Client: The target is a diacylglycerol kinase family protein from Vibrio.

Target sequence: MKKIRAILNGKKAGNPELRDAIMKMRDRGVDVQVRVTWESQDMPRLVKEAVTDGIERIVVAGGDGTVNEAASALIHIDHESRPELAIIPLGTANDFATAN

Starting nanobody, numbered sequentially: QVQLVESGGGLVQAGGSLRLSCAASGYTSSNYANGWYRQAPGKERELVAGIISGSGSTYYADSVKGRFTISRDNAKNTVYLQMNSLKPEDTAVYYCAATDLDRDLEQYWGQGTQVTVSS

Backbone model:
Amino acid sequence: MKKIRAILNGKKAGNPELRDAIMKMRDRGVDVQVRVTWESQDMPRLVKEAVTDGIERIVVAGGDGTVNEAASALIHIDHESRPELAIIPLGTANDFATAN
Amino acid sequence: QVQLVESGGGLVQAGGSLRLSCAASGYTSSNYANGWYRQAPGKERELVAGIISGSGSTYYADSVKGRFTISRDNAKNTVYLQMNSLKPEDTAVYYCAATDLDRDLEQYWGQGTQVTVSS
């Protein structure tokens, strides 16, 4: 089973488009493990948690600020341990779920 | 079906305290994002405080930091909002919400409880 750590903005966790995208991936057999951020400082912690847990692919959902936070946290991870980063732009989340 | 019931609202003088409760039923997983929102007349609903049931991570809006405390009793599936040093600006209908992070990511809402802070 393919495993993905999805990191969502907790303030936007009720977004129905995001829900639909994640549920489509889960219906296809993907193990989507959800974590949420409340504040920008949560992202480095959650990225390090994913690395410690052996996660190889992190998916973030949100705008440019969320993407920048995730990318900045990943730069500090050794290349050998660094997870792949994928982005779900709000407004195209169904396209992302279908591709994965 | 997840159902959320708020209680503990009422009328209180400025500087006073209230404790809101949100009793949940119908949870089918253990990983929820719980939140307290409020909506004053003519304003948009705003997130006041949040808590993640698994990690215990919390959030507070700047307008309530140091005055409000969110907590969770896992055995009772109940989320609390302790509101201290209340101000008239805190007057609103307070809603609890829950998002099931592991199952369906649906957001469930209570009916709301009125908090009125008089000067």

Consultant: All structures and effects on binding here are computed, not measured, and reflect how a structure prediction model judges the interface.

Client: What does Ile51Ala do? That isoleucine, in the binder's CDR2 loop, only grazes the target's Trp38.

Consultant: The variant ranks about the same, so the starting design remains the incumbent, the best so far. Alanine also grazes Trp38. Elsewhere, binder Asn31 and Ser57 gain hydrogen bonds while binder Tyr59 loses contact with target Glu39, to no net effect.

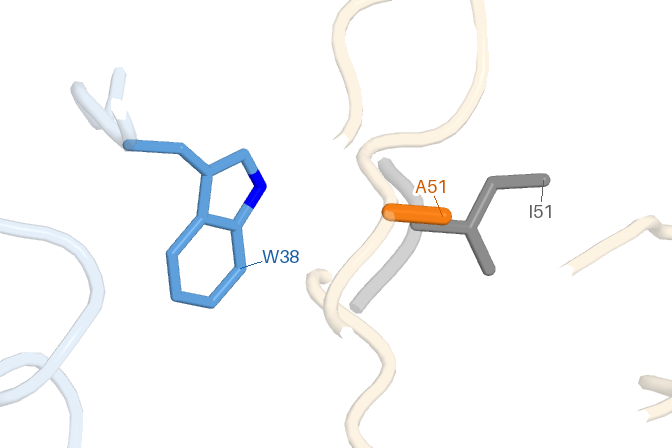
Ile51Ala beside target Trp38, with the old side chain gray, the new one orange and target residues blue. In every panel, a dashed line is a polar contact in that particular model; the text counts only contacts that most of the models share.

Client: In CDR3, Asp102 has a backbone hydrogen bond to target Arg26. How does Asp102Gln fare?

Consultant: It ranks worse, and aspartate stays. The binder can no longer be placed reliably, so there are no contacts to interpret. Aspartate's negative charge may suit the neighborhood of Arg26, or its short side chain may help shape the loop.

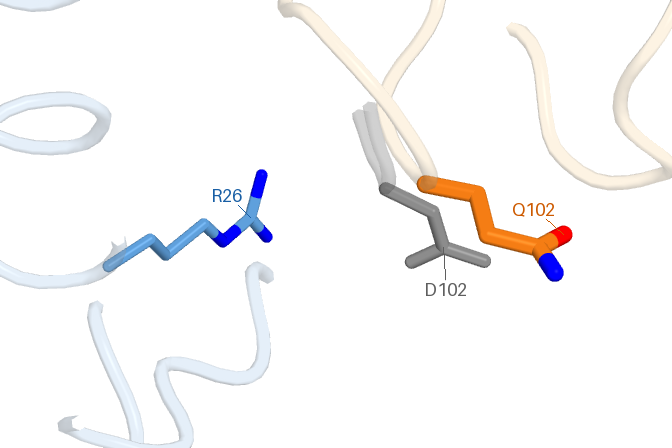
Asp102Gln with target Arg26.

Client: And Gly50Asp, at a CDR2 glycine that just brushes target Trp38?

Consultant: That is expected to be a far weaker binder, and it is dropped. No convincing arrangement of the complex emerges. Glycine has no side chain, so there may simply be no room for one here.

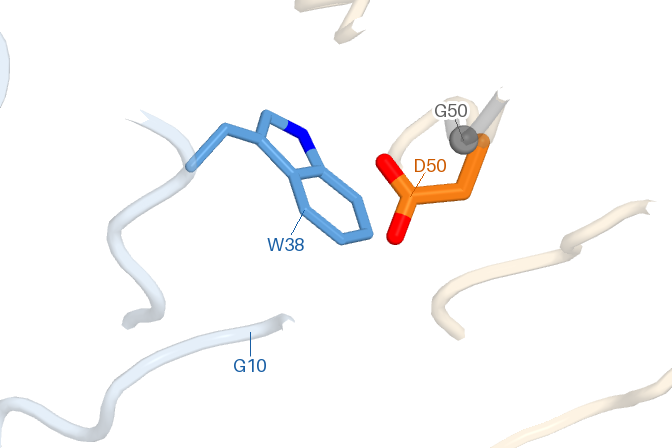
Gly50Asp laid onto the incumbent's pose, near target Gly10 and Trp38.

Client: Tyr59 in CDR2 lies against the target's Lys11, Trp38 and Glu39. What about Tyr59Asp?

Consultant: It ranks far worse, so tyrosine is kept. The binder's position becomes uncertain. A small, charged aspartate probably cannot replace the ring's broad packing surface, and it might also repel Glu39.

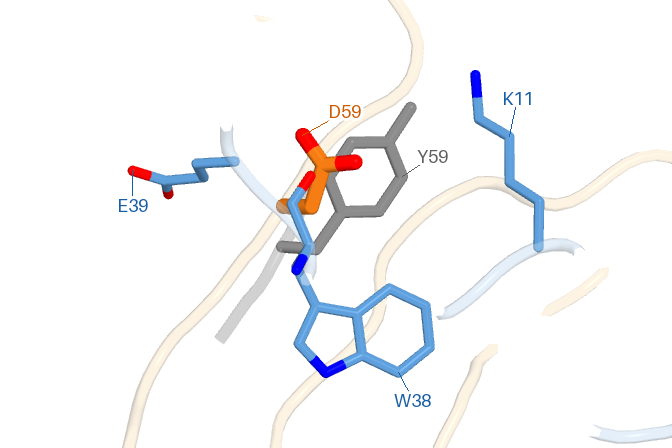
Tyr59Asp with target Lys11, Trp38 and Glu39.

Client: What happens with Ala33Val? This CDR1 alanine has no consistent contact with the target.

Consultant: The variant ranks better and becomes the incumbent. Valine reaches target Trp38, and its branched, nonpolar side chain plausibly fills a gap beside the ring. Binder Asn31 also gains a hydrogen bond to the backbone of target Val34, although binder Leu47 leaves Trp38 and binder Arg103 loses its backbone bond to target Arg26.

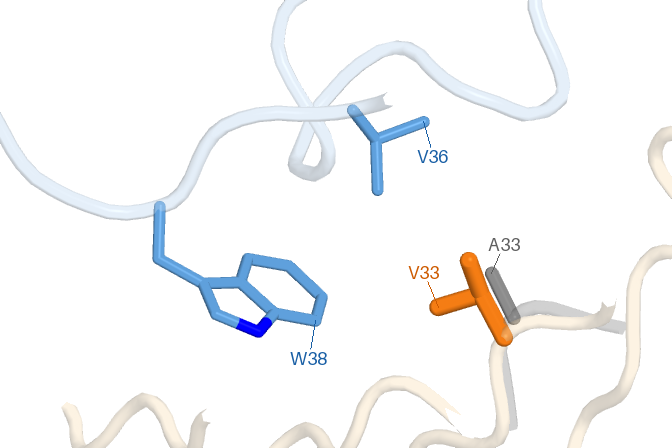
Ala33Val with target Val36 and Trp38.

Client: Take Tyr59Ile and Leu105Tyr together. Tyr59 now rests on target Lys11 and Trp38, and Leu105 in CDR3 on target Arg19, Ile22 and Val34.

Consultant: The ranking hardly moves, and the incumbent stands. Ile59 keeps both partners and adds target Glu39. Tyr105 keeps leucine's partners and extends to target Leu8, Gly14 and Leu18. Both positions seem to accept another large, mostly nonpolar residue, though opposing effects could cancel.

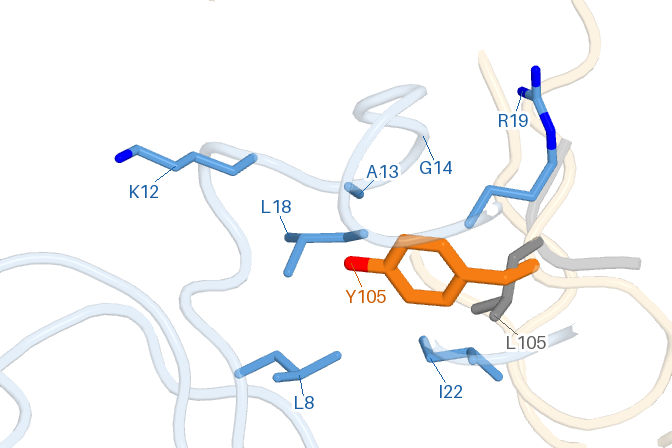
Leu105Tyr among target Leu8, Lys12, Ala13, Gly14, Leu18, Arg19 and Ile22.

Client: How about Thr99Val with Glu106Arg, both in CDR3? Thr99 scarcely reaches target Ala13, while Glu106 lies against target Arg19 and forms a salt bridge with it.

Consultant: This is expected to be a stronger binder, and both mutations carry forward. Val99 settles against Ala13. Arg106 still leans on Arg19, but now puts two positive charges close together. Binder Ser57 gains a hydrogen bond to target Asp42, and binder Arg103 recovers its backbone bond to target Arg26. Valine beside alanine makes chemical sense, but this pair alone cannot assign the credit.

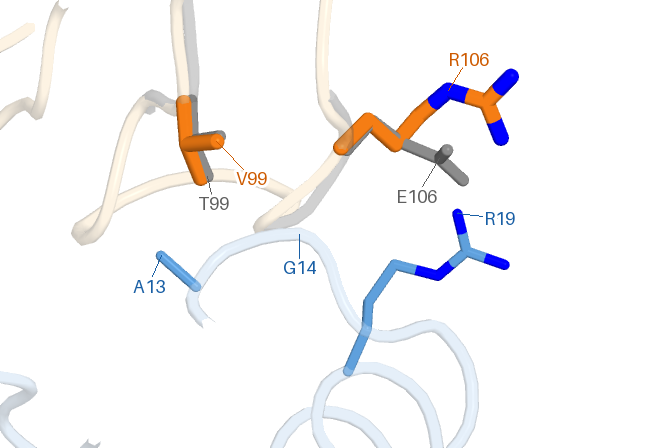
Thr99Val and Glu106Arg with target Ala13, Gly14 and Arg19.

Client: What does Ile51Ala do in this incumbent, where the isoleucine still only skims target Trp38?

Consultant: It ranks level and is not adopted. Alanine's contact is just as faint. Binder Leu47 regains Trp38 while binder Ser57 loses its backbone hydrogen bond to it. The side chain at 51 appears to contribute little.

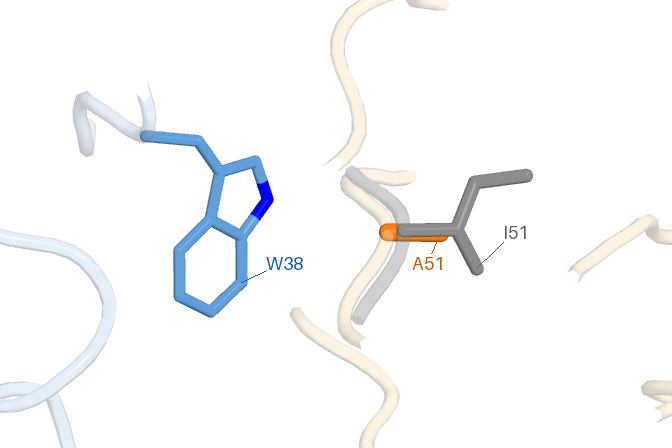
Ile51Ala with target Trp38.

Client: And Val33Ala, reverting the CDR1 valine that now sits against target Val36 and Trp38?

Consultant: A weaker binder is expected, so valine stays. Alanine holds no lasting contact, and the bond from binder Ser57 to target Asp42 disappears. The mutation and its reversal agree, which supports the idea that valine's extra packing matters.

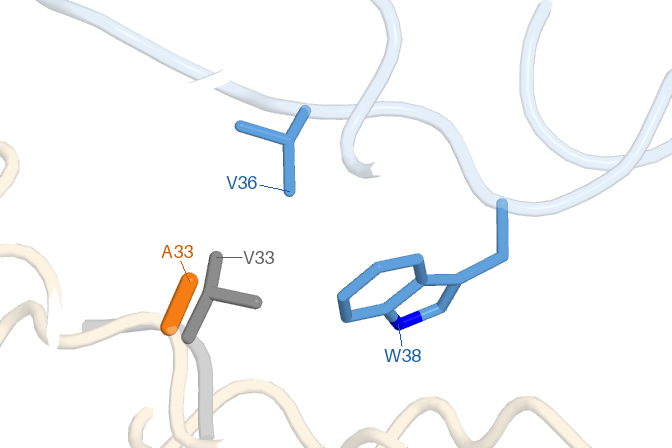
Val33Ala with target Val36 and Trp38.

Client: What of Arg106Glu? The binder's arginine lies against target Arg19, positive beside positive.

Consultant: The two designs rank about equally, and Arg106 remains. Glutamate keeps the packing and restores the salt bridge without evident benefit, perhaps because water competes for these charges. Since this variant retains Val99, it points to Thr99Val as the source of the earlier pair's gain.

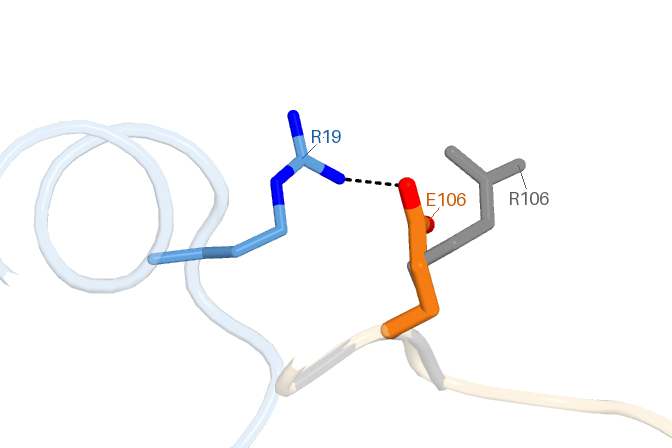
Arg106Glu with target Arg19.

Client: Asp102 in CDR3 now makes only marginal contact with target Arg26. How does Asp102His do?

Consultant: It ranks worse and is set aside. Histidine actually gains a backbone hydrogen bond to Arg26, so the contacts do not explain the result. Like glutamine, it is larger than aspartate and lacks the negative charge, and either difference could matter.

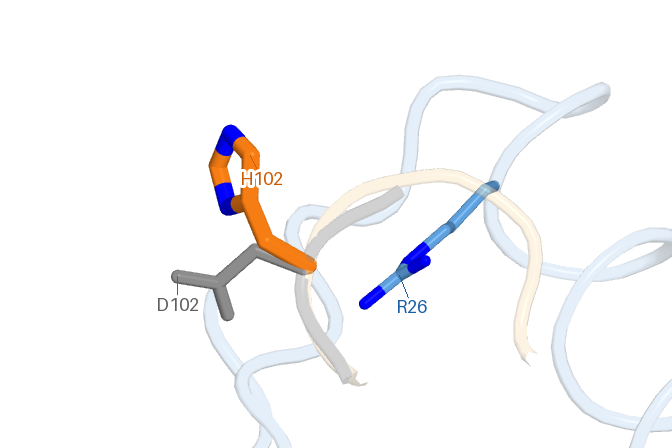
Asp102His with target Arg26.

Client: What about Leu105Arg, where the CDR3 leucine nestles against target Arg19, Ile22 and Val34?

Consultant: The expectation is a far weaker binder, so leucine is retained. Arginine hydrogen-bonds to the backbone of target Ala13 and Leu18 and touches Leu18, Arg19 and Ile22, but gives up Val34. Binder Arg106 stops packing against Arg19, and binder Ser57 loses target Asp42. The new bonds probably cannot pay for putting a positive charge in a largely nonpolar patch next to Arg19.

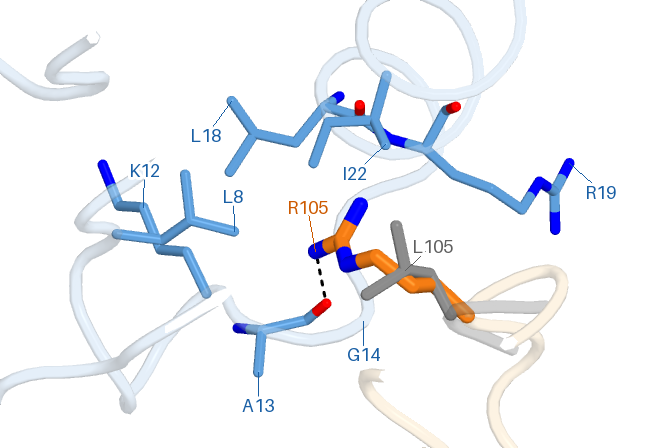
Leu105Arg among target Leu8, Lys12, Ala13, Gly14, Leu18, Arg19 and Ile22.

Client: Suppose Leu105Tyr, at that same patch, comes with Thr58Ser. Thr58 in CDR2 hardly meets target Trp38.

Consultant: There is no real change in rank, and neither mutation is kept. Ser58 stays peripheral. Tyr105 adds target Leu8, Ala13 and Leu18, with a hydrogen bond to Ala13's backbone, while binder Ser57 loses target Asp42. Tyrosine again looks tolerated, but its wider reach brings no evident advantage.

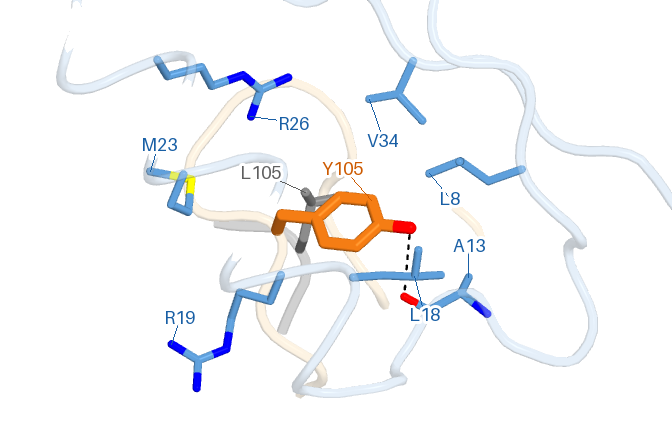
Leu105Tyr among target Leu8, Ala13, Leu18, Arg19, Met23, Arg26 and Val34.

Client: And Gly50Tyr with Leu105Phe? The glycine is at the edge of target Trp38, and the leucine still covers target Arg19, Ile22 and Val34.

Consultant: That variant ranks far worse and is discarded. It has no dependable placement on the target. The mutations are not separated, but Gly50Tyr is the likelier cause, since aspartate at 50 is also damaging and position 105 appears to accept a ring.

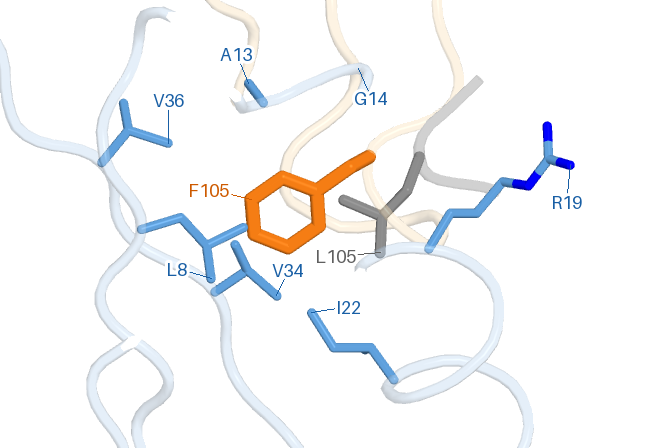
Leu105Phe laid onto the incumbent's pose, among target Leu8, Ala13, Gly14, Arg19, Ile22, Val34 and Val36.

Client: How do Asn34Met and Val99Leu fare together? Asn34 in the binder's CDR1 brushes target Trp38, and Val99 rests on target Ala13.

Consultant: They rank on a par with the incumbent, which stays. Met34 has no steady partner on the target, while Leu99 covers both Ala13 and Gly14. A backbone bond to target Arg26 shifts from binder Arg103 to Asp102. Valine may already supply all the useful nonpolar contact at 99.

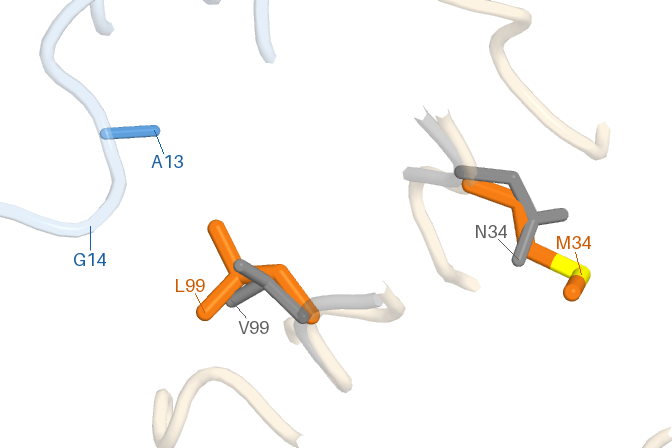
Val99Leu and Asn34Met with target Ala13 and Gly14.

Client: Leu101 in CDR3 lies on target Val34 and Val36 and has a backbone hydrogen bond to target Arg26. What does Leu101Gly do?

Consultant: It is expected to be a far weaker binder, so leucine stays. The prediction finds no trustworthy fit. Glycine removes the side chain that covers the two valines, and probably also loosens a loop whose backbone must line up with the target.

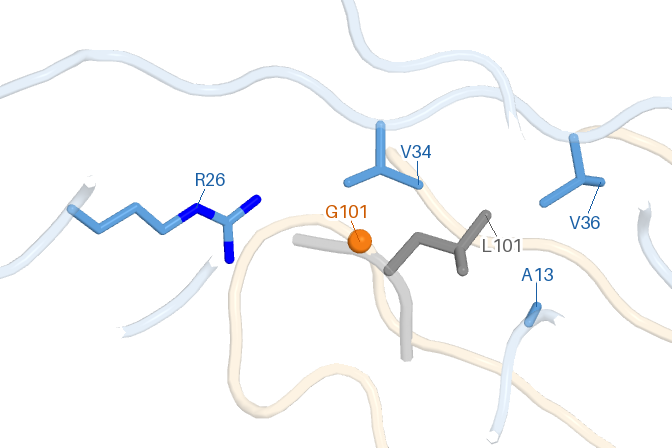
Leu101Gly with target Ala13, Arg26, Val34 and Val36.

Client: Ile52 in CDR2 lies on target Val36 and Trp38. What does Ile52Ser do?

Consultant: It ranks better, making this variant the incumbent. Serine trades that packing for a hydrogen bond to Trp38. The bond may help, or the smaller side chain may relieve crowding around the tryptophan.

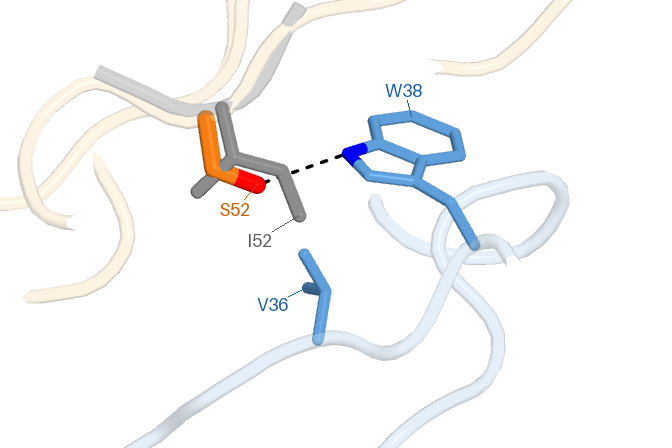
Ile52Ser with target Val36 and Trp38.

Client: And Ile51Tyr, at the neighboring isoleucine that only grazes target Trp38?

Consultant: The rank is essentially unchanged, and isoleucine stays. Tyrosine also makes little contact. Binder Ser52 loses its hydrogen bond to Trp38 at no apparent cost, which suggests that serine's benefit may owe more to its size than to that bond.

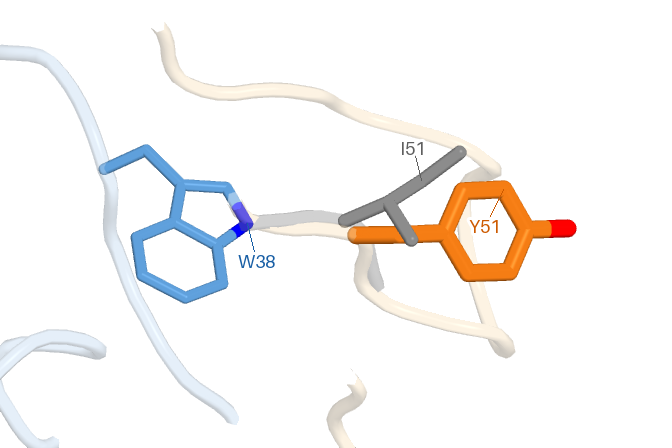
Ile51Tyr with target Trp38.

Client: What about Gly50Ile, with that CDR2 glycine still just within reach of target Trp38?

Consultant: It ranks far worse, and glycine is kept. Again the binder has no reliable placement. Variants with charged, aromatic and aliphatic residues here all suffer, so the likely problem is lack of space or a backbone shape that needs glycine.

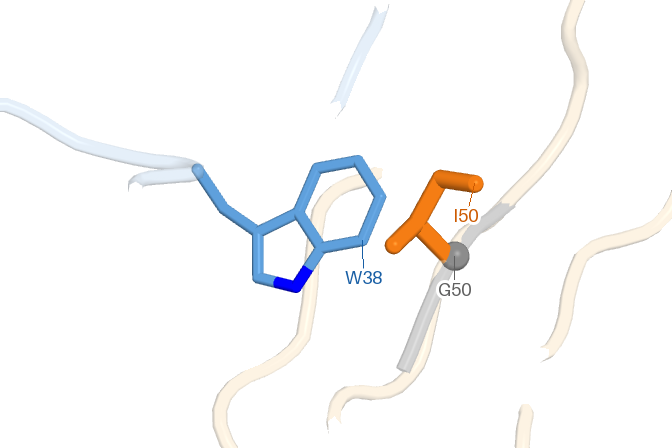
Gly50Ile laid onto the incumbent's pose, beside target Trp38.

Client: Which design comes out best overall?

Consultant: The one carrying Ala33Val, Ile52Ser, Thr99Val and Glu106Arg. It ranks far better than the start, although its predicted interface is only moderately confident.

Final sequence: QVQLVESGGGLVQAGGSLRLSCAASGYTSSNYVNGWYRQAPGKERELVAGISSGSGSTYYADSVKGRFTISRDNAKNTVYLQMNSLKPEDTAVYYCAAVDLDRDLRQYWGQGTQVTVSS

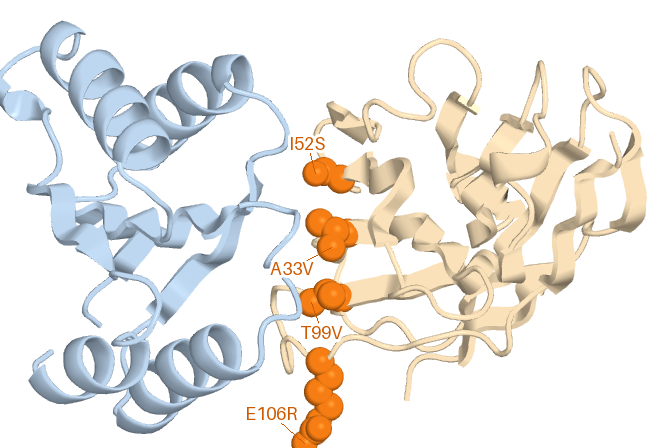
The whole final complex, with the target pale blue, the binder pale orange and the side chains that differ from the start as orange spheres.

Client: So what does this target want from a binder?

Consultant: Around target Val36 and Trp38, the predictions favor a close but uncrowded fit: valine at binder position 33, a small serine at 52, and glycine at 50. Binder position 59 appears to need a substantial packing side chain against target Lys11 and Trp38, such as tyrosine or possibly isoleucine.

In CDR3, they favor nonpolar side chains on nonpolar surfaces. That means valine or perhaps leucine at 99 against target Ala13, leucine at 101 over target Val34 and Val36, and leucine or perhaps tyrosine at 105 by target Ile22. Backbone hydrogen bonds tie this loop to Arg19 and Arg26 on the target's helix, and aspartate is preferred at binder position 102. The side chain at binder position 51 and the sign of the charge at 106 matter little.

The predictions argue against any side chain at binder position 50, aspartate at 59, arginine at 105, or stripping the leucine from 101. They also give no reason to count an extra hydrogen bond or salt bridge as a gain in itself.